The target was an antitoxin from Acinetobacter, or possibly a single domain of that protein. The site considered here combined a face formed by strands and their adjoining loops with a run of helices further along the chain.

Target sequence: MKVVTYSDLRKNLATVLDGVIDDHSPVLVTRQNNQTAVLISLDDFNAYEETAHLLKNPANAKRLRDSIAQIEAGKTINRELIEE

Starting binder, a 94-residue minibinder: GYEEAVDFLEKQIKKLSKKKQKEMEKALKEFIKEAKKYPESEEELALILFLMGLVITGKEKVALAIAIAEFSNKHKDKKKISDILILMYQILMD

This is the structural model for those sequences.
């Protein structure tokens, strides 16, 4: 259950929360008027924040784009991001 | 760009099961058709497509979910393309 309506969430809250936590899989909750919420475990949110700040550095953004180009060429992802 | 994101995602889609590959290819065709209506959103949509490709390689599930939700909430008038993005998320995550 990776995409659920608001009504489905109310009916299945425990199961959806267990899946978010145990499977590390964010759930999209759809509502009226194109409103969409995300259920994320705290651990997964903290890991996301660590990655998000790296992408804001222009040098890391360029290396990410270069790594995507390497994937498109069938090569291994370049793991040399600018650390610290 | 937009075309680079489509090319990247198409290559990653070939790594999916045959069922998911067929479903994603259909959804991507509908996405491309609908996205032409909104050139002002090109960079946002291209990022989401790149994130979908990364999810296929096992990365960035949270970033993708957040980006789709942000797009949907910010652009309430673009429901059809938001629905296509959410369908693609469901295909990838199932």
């Amino acid at each position: 259950m990776k995409v659920v309506t608001y009504s489905d969430l109310r009916k299945n809250l425990a199961t959806v929360l267990d899946g978010v936590i145990d499977d590390h899989s964010p759930v999209l909750v759809t509502r009226q008027n194109n409103q969409t919420a995300v259920l994320i475990s705290l651990d997964d949110f903290n890991a996301y924040e660590e990655t998000a700040h790296l992408l804001k550095n222009p040098a890391n953004a360029k290396r990410l784009r270069d790594s995507i180009a390497q994937i498109e060429a069938g090569k291994t992802i370049n793991r040399e991001l600018i650390e610290e | 760009g937009y075309e680079e994101a489509v090319d990247f995602l198409e290559k990653q889609i070939k790594k999916l099961s045959k069922k998911k590959q067929k479903e994603m290819e259909k959804a991507l065709k509908e996405f491309i058709k609908e996205a032409k209506k909104y050139p002002e959103s090109e960079e946002e949509l291209a990022l989401i497509l790149f994130l979908m490709g990364l999810v296929i390689t096992g990365k960035e599930k949270v970033a993708l979910a957040i980006a789709i939700a942000e797009f949907s909430n910010k652009h309430k008038d673009k429901k059809k393309i938001s629905d296509i993005l959410i369908l693609m998320y469901q295909i990838l995550m199932d």

The binder's first and third helices began against the target's I68, its fourth helix crossed the target's P26, T36 and Y48, and its fifth lay along the target's V3 and L28. Every structure and outcome reflects a prediction model's reading of the interface, and none was measured in a laboratory. Each round altered the current lead, the best design up to that point, and was judged against it.

Predicted binding after F50→S, in the binder's third helix, was stronger. The phenylalanine had rested on the target's I68, whereas the serine lay against the target's R65 and formed a hydrogen bond with it. A small hydroxyl-bearing side chain apparently suited the arginine's neighbourhood better than a bulky ring. This variant became the current lead.

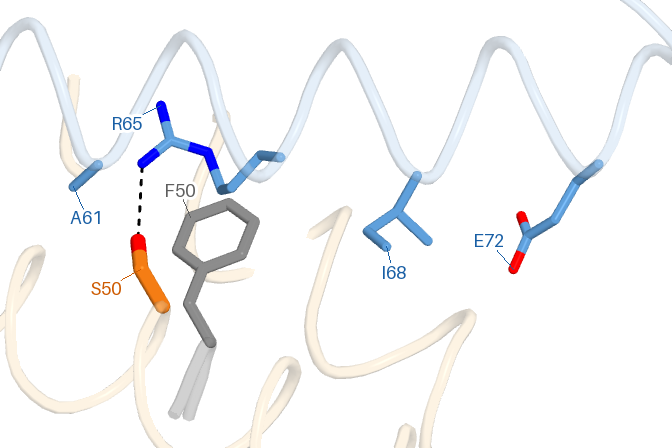
F50→S with the target's A61, R65, I68 and E72, showing the old side chain in gray, the new one in orange and target residues in blue. In every panel, a dashed line is a polar contact in that particular model; the text goes by what most predictions agree on, which may be fewer bonds.

In this binder, F8→M in the first helix and I66→M in the fourth together boosted predicted binding. M8 kept the phenylalanine's contacts with the target's R65 and I68, while position 66 stayed on the target's Y48 and traded I40 for V38. The binder's A5, Q12 and L47 also gained contacts with the target's R65, I68 and A61, respectively. Flexible methionines may have let the helices settle more closely, although neither could be credited alone. Both were carried forward.

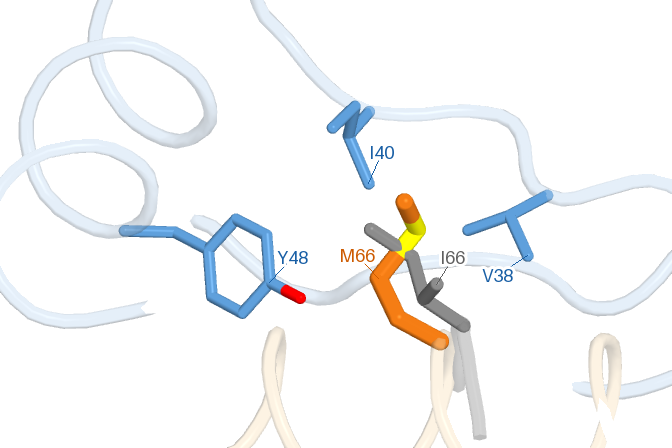
I66→M with the target's V38, I40 and Y48.

The variant combining M8→F and M66→F was expected to bind far more weakly than the current lead. The restored F8 touched the target's I68 but not R65, and F66 added the target's I40 to its partners. The first helix lost packing through A5 and Q12, as well as the salt bridge from its K15 to the target's E72. Rigid rings may have fitted less well at one or both positions, and the methionines were retained.

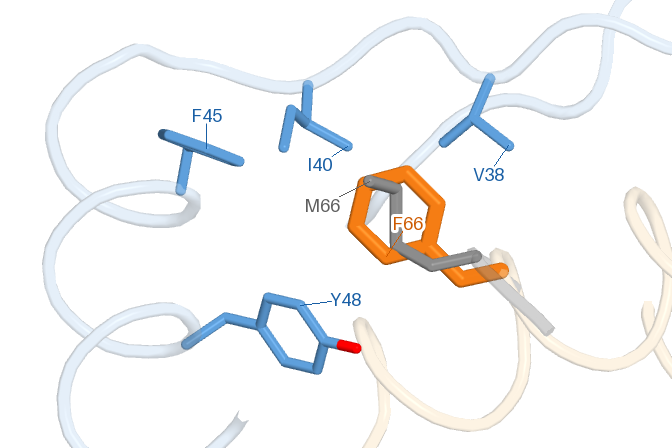
M66→F with the target's V38, I40, F45 and Y48.

E70→Q, in the fourth helix, was classed as reducing predicted affinity. Both side chains only grazed the target's K56, so direct contacts explained little. Removing a negative charge near that lysine plausibly cost some electrostatic attraction.

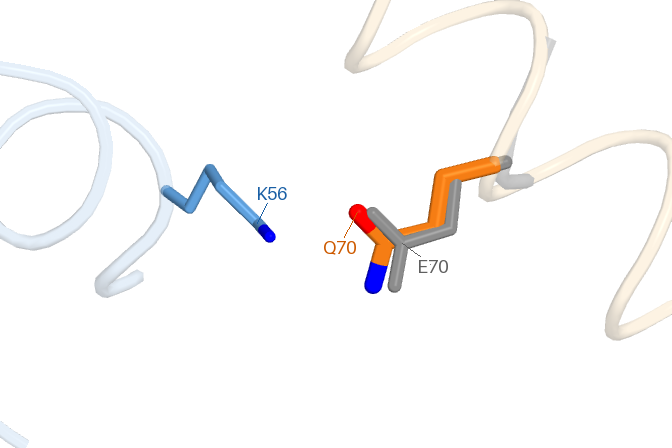
E70→Q with the target's K56.

When L47→D was introduced in the third helix, the computed verdict for binding was impairment. The leucine had nestled against the target's L55, K56, N57, P58 and A61, but the aspartate held no stable contact, and several first-helix contacts disappeared too. A short, charged side chain was probably unable to supply the nonpolar surface that this recess accommodated.

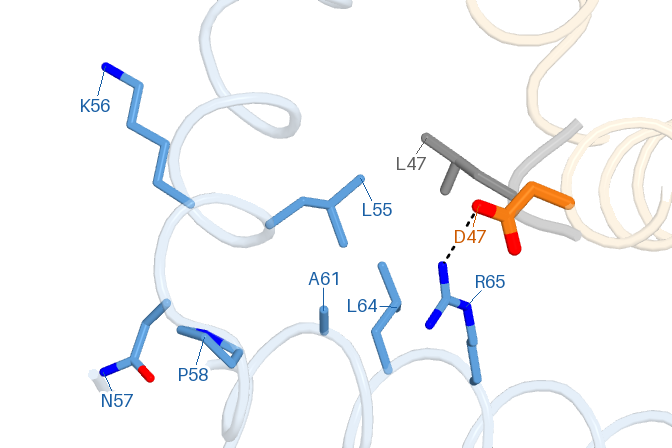
L47→D with the target's L55 to P58, A61, L64 and R65.

Modelled binding after M8→R and E60→N was much weaker. Arginine gave up the methionine's packing on the target's R65 and I68 and merely brushed A69 and E72. In the loop before the binder's fourth helix, position 60 lost its hold on the target's L55. Repulsion between the new arginine and the target's R65 was one possible cause, but the paired substitutions could not be separated.

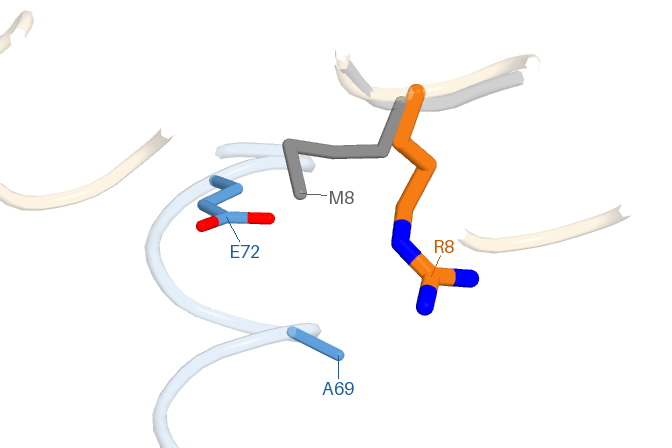
M8→R with the target's A69 and E72, the old binder overlaid on the new pose.

L47→V reduced the binding predicted for this design. Of the target residues that leucine had reached, valine kept only P58. Since valine is also hydrophobic, this result and the earlier aspartate together suggested that the position needed leucine's reach as well as its nonpolar character.

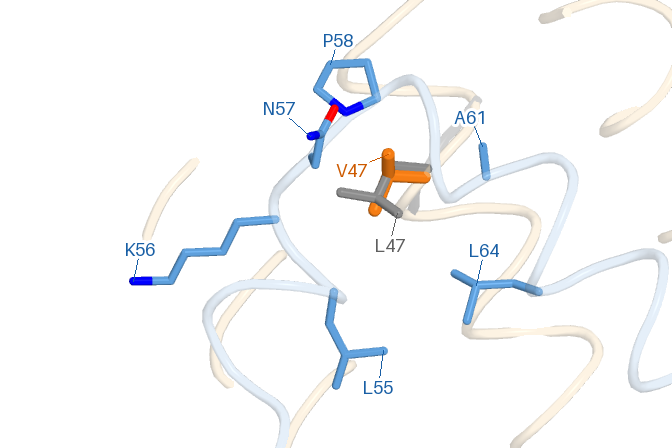
L47→V with the target's L55 to P58, A61 and L64.

The Q12→K variant was expected to show weaker binding than the current lead. From the first helix, glutamine had both leaned on the target's I68 and hydrogen-bonded to its E72. Lysine might in principle have paired with that glutamate, yet it found no lasting partner. The geometry of the amide seemed to matter more here than complementary charge.

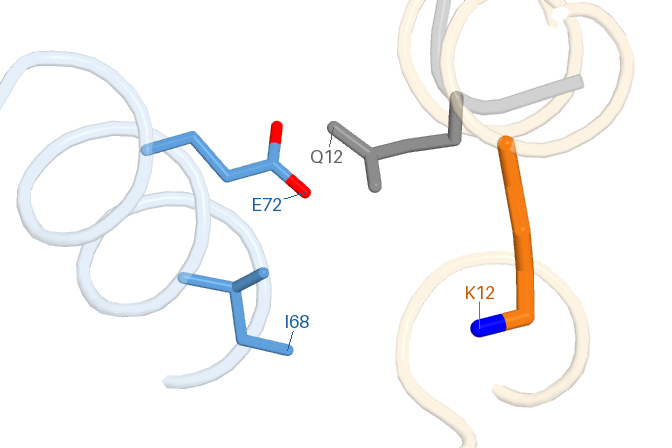
Q12→K with the target's I68 and E72.

Taken together, K76→N and D83→H were rated affinity-reducing in the prediction. K76, in the loop after the fourth helix, had lain against the target's N34, whereas the shorter asparagine only skimmed N33 and N34. Position 83, in the fifth helix, remained marginal to the target's N34. The lost lysine packing was the more visible change, though an effect of the histidine could not be excluded.

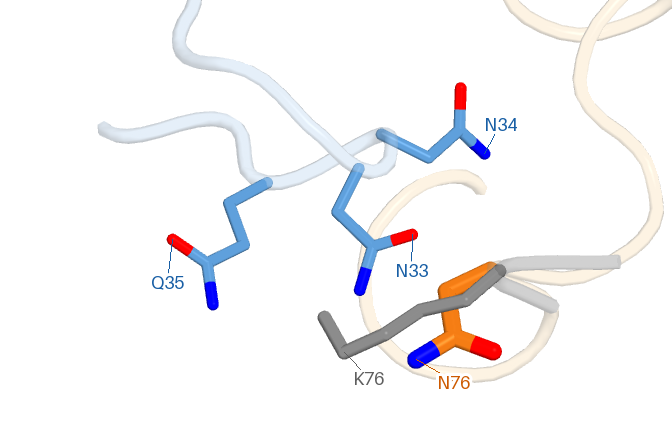
K76→N with the target's N33, N34 and Q35.

With E70→M in place, the prediction was for impaired binding. Methionine made only glancing contact with the target's L55, in place of the glutamate's slight contact with K56. As both a polar and a nonpolar neutral replacement had fared worse, the negative charge was the likeliest advantage of E70.

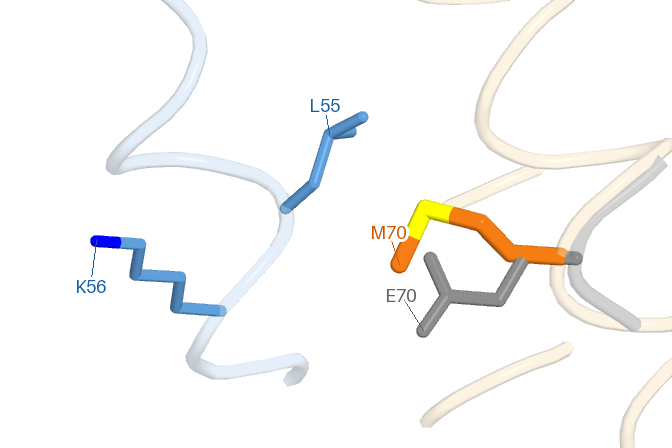
E70→M with the target's L55 and K56.

Computed binding after L51→P and L54→Y, both in the binder's third helix, was far weaker. The leucines had covered the target's L64 and I68, respectively, and neither replacement kept a consistent contact. Packing by the first helix also deteriorated. Proline tends to disrupt helices and tyrosine requires more room than leucine, so either could have unsettled this hydrophobic patch.

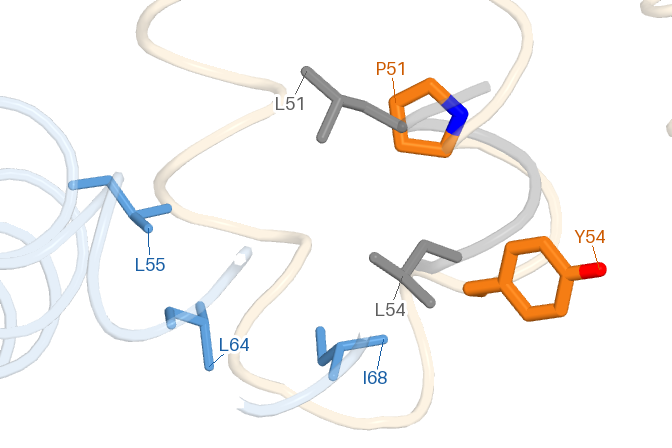
The binder's L51→P and L54→Y with the target's L55, L64 and I68.

The combination of L47→Y and A65→F sharply reduced predicted binding. The binder's L47 had occupied the recess around the target's P58, and its A65, in the fourth helix, had sat against the target's P26. The variant could not be placed reliably on the target, so no new contacts could be assigned. Crowding by either aromatic ring was a reasonable but unconfirmed explanation.

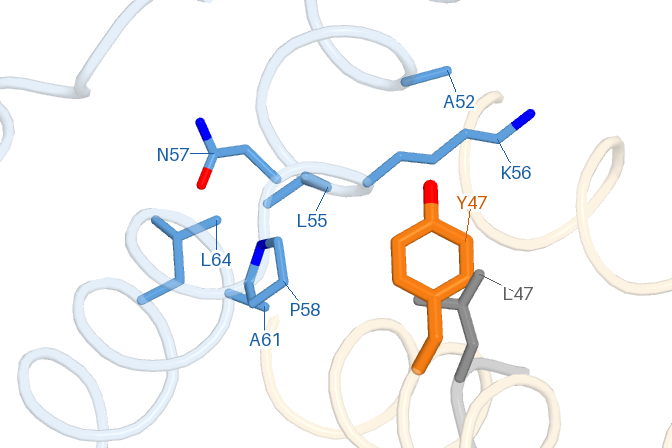
L47→Y with the target's A52, L55 to P58, A61 and L64.

The A69→E variant was expected to bind less strongly than the current lead. This fourth-helix alanine had faced the target's T36, and glutamate extended along the same strand to A37 and V38. The wider contact brought no benefit, perhaps because a larger, charged side chain was pressed against a mostly nonpolar surface at close range.

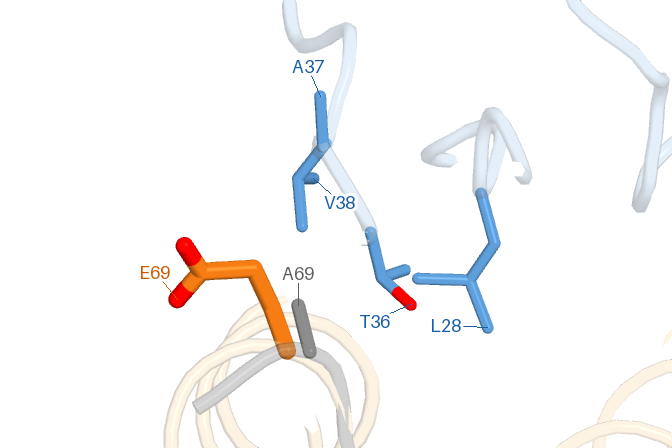
A69→E with the target's L28, T36, A37 and V38.

G1→S was classed as roughly neutral for predicted affinity. Glycine and serine alike lay at the fringe of the target's R65, consistent with a chain end that contributed little. The current lead kept its glycine.

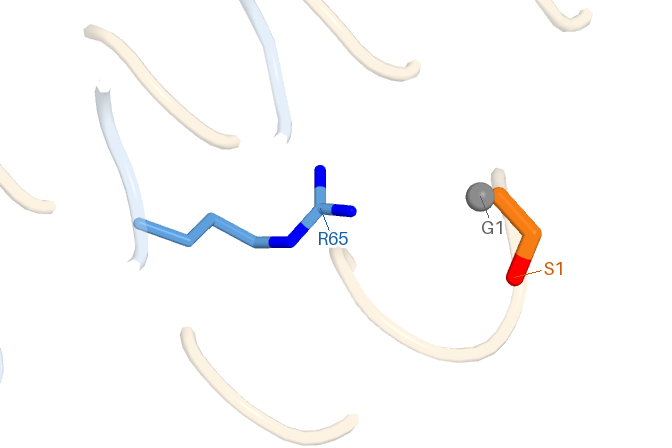
G1→S with the target's R65.

Introducing L54→A into the binder gave a computed verdict of impairment. Alanine touched the target's L64 but no longer covered I68, which also lost its contact with the binder's Q12. A methyl group was presumably too small to shield that exposed isoleucine as leucine had.

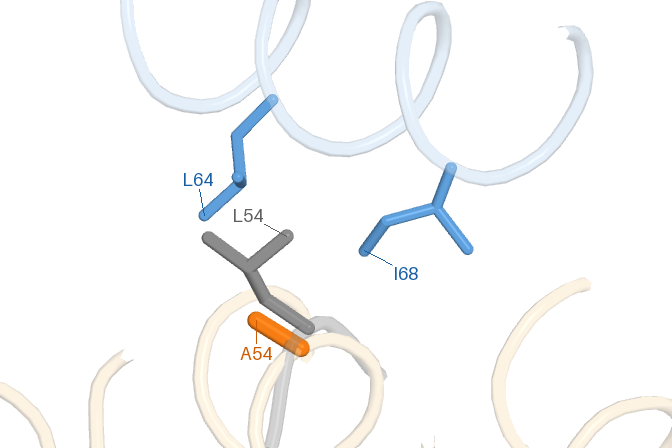
The binder's L54→A with the target's L64 and I68.

Predicted binding after A63→L, in the fourth helix, was weaker. Leucine preserved the alanine's contacts with the target's Y48 and L55 and reached the target's T51 and L54 as well. Elsewhere, the binder's L47 parted from the target's K56, and the binder's K61 lost a hydrogen bond to the target's H24 backbone. The added bulk may have nudged the binder out of its preferred position.

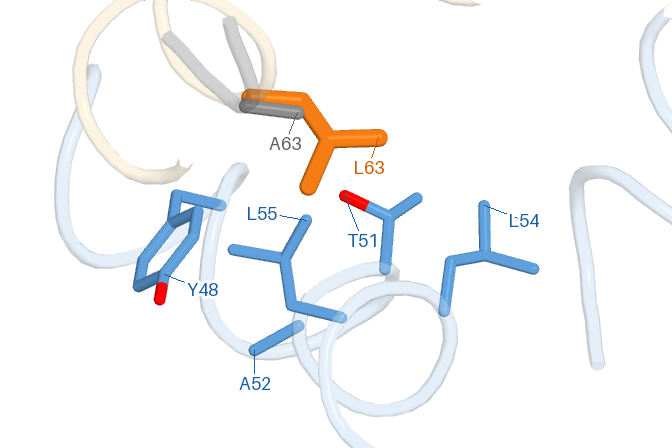
A63→L with the target's Y48, T51, A52, L54 and L55.

In the model, M66→R greatly reduced binding. Arginine stayed against the target's Y48 and hydrogen-bonded to it, but abandoned V38, while the binder's M8, L47 and S50 each lost packing. The hydrogen bond probably could not repay the cost of bringing a charge into this hydrophobic region.

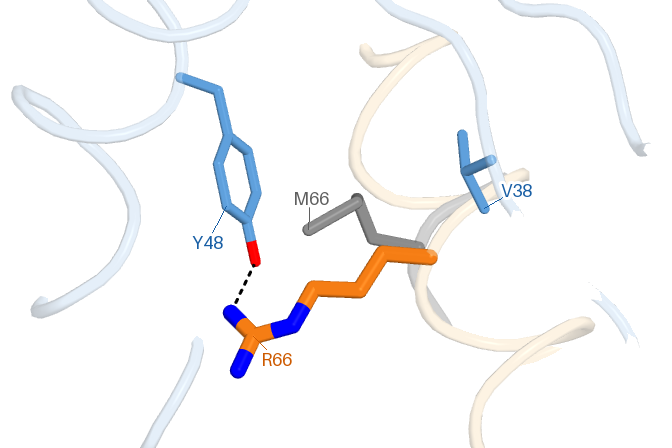
M66→R with the target's V38 and Y48.

The A46→V variant was expected to show stronger binding than the current lead. This third-helix position remained peripheral, with valine lightly touching the target's R65 in addition to A61. The binder's S50 gained packing on the target's R65, and its K76 a hydrogen bond to the target's N33 backbone, although other contacts were lost. The benefit may have come from a subtle repositioning that the direct contacts did not explain. The variant became the current lead.

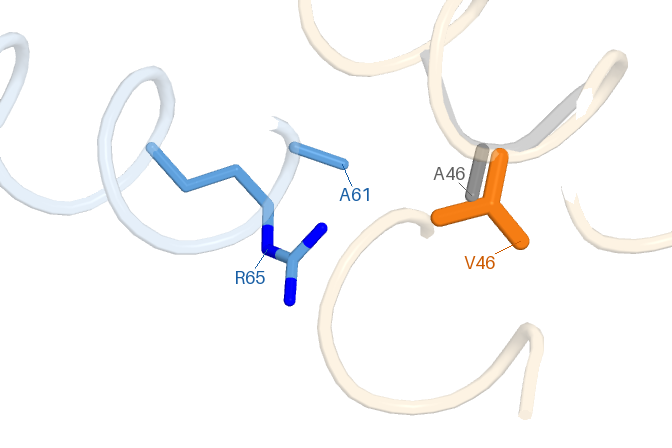
A46→V with the target's A61 and R65.

A69→Y was rated strongly affinity-reducing in the prediction. Tyrosine reached beyond the target's T36 to A37, while the binder's K76 lost its hydrogen bond to the target's N33 backbone. Like glutamate, the larger side chain added contact yet fared worse, suggesting that the fourth helix ran too close to this strand to accept much more than alanine.

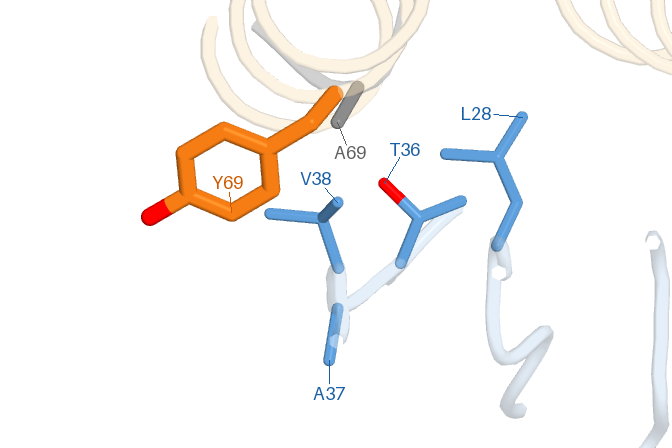
A69→Y with the target's L28, T36, A37 and V38.

The best design overall carried F8→M, A46→V, F50→S and I66→M. It was predicted to bind far better than the starting design, with a confidently modelled interface.

Final binder: GYEEAVDMLEKQIKKLSKKKQKEMEKALKEFIKEAKKYPESEEELVLILSLMGLVITGKEKVALAMAIAEFSNKHKDKKKISDILILMYQILMD

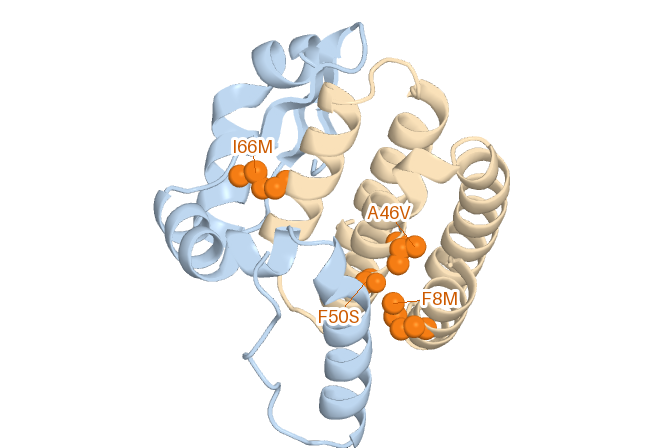
The final complex, with the target in pale blue, the binder in pale orange and the side chains that differ from the start as orange spheres.

Against the target's helices, the predictions favored well-fitted aliphatic side chains bordered by specific polar partners. The binder's L47 filled the recess at the target's K56, P58 and A61, while its L51, L54 and M8 covered the target's L64, I68 and R65, with V46 preferred to alanine at the edge. The target's R65 accepted a hydrogen bond partner in the binder's S50 and a salt bridge from E4. The target's E72 paired with the binder's Q12 and K15, and the target's K56 with the binder's E70, which formed a salt bridge in the final model.

Along the binder's fourth helix, the predictions favored a flexible, nonpolar M66 against the target's V38, F45 and Y48, flanked by alanines at positions 63 and 69, and probably 65. The binder's S72, N73 and K76 hydrogen-bonded to the target's N33–T36 segment, and its I86, Y89 and M93 covered the surface around the target's K2, V3 and L28, although of these only K76 was varied.

The predictions disfavored charge at binder positions 47 and 66, shortening L47 or L54, neutralizing E70, exchanging Q12 for lysine, and enlarging the closely packed alanines. Every variant that introduced an aromatic ring or a proline fared worse, though mostly alongside another substitution. On this target, a side chain's fit appeared to count for more than the extent of its contacts.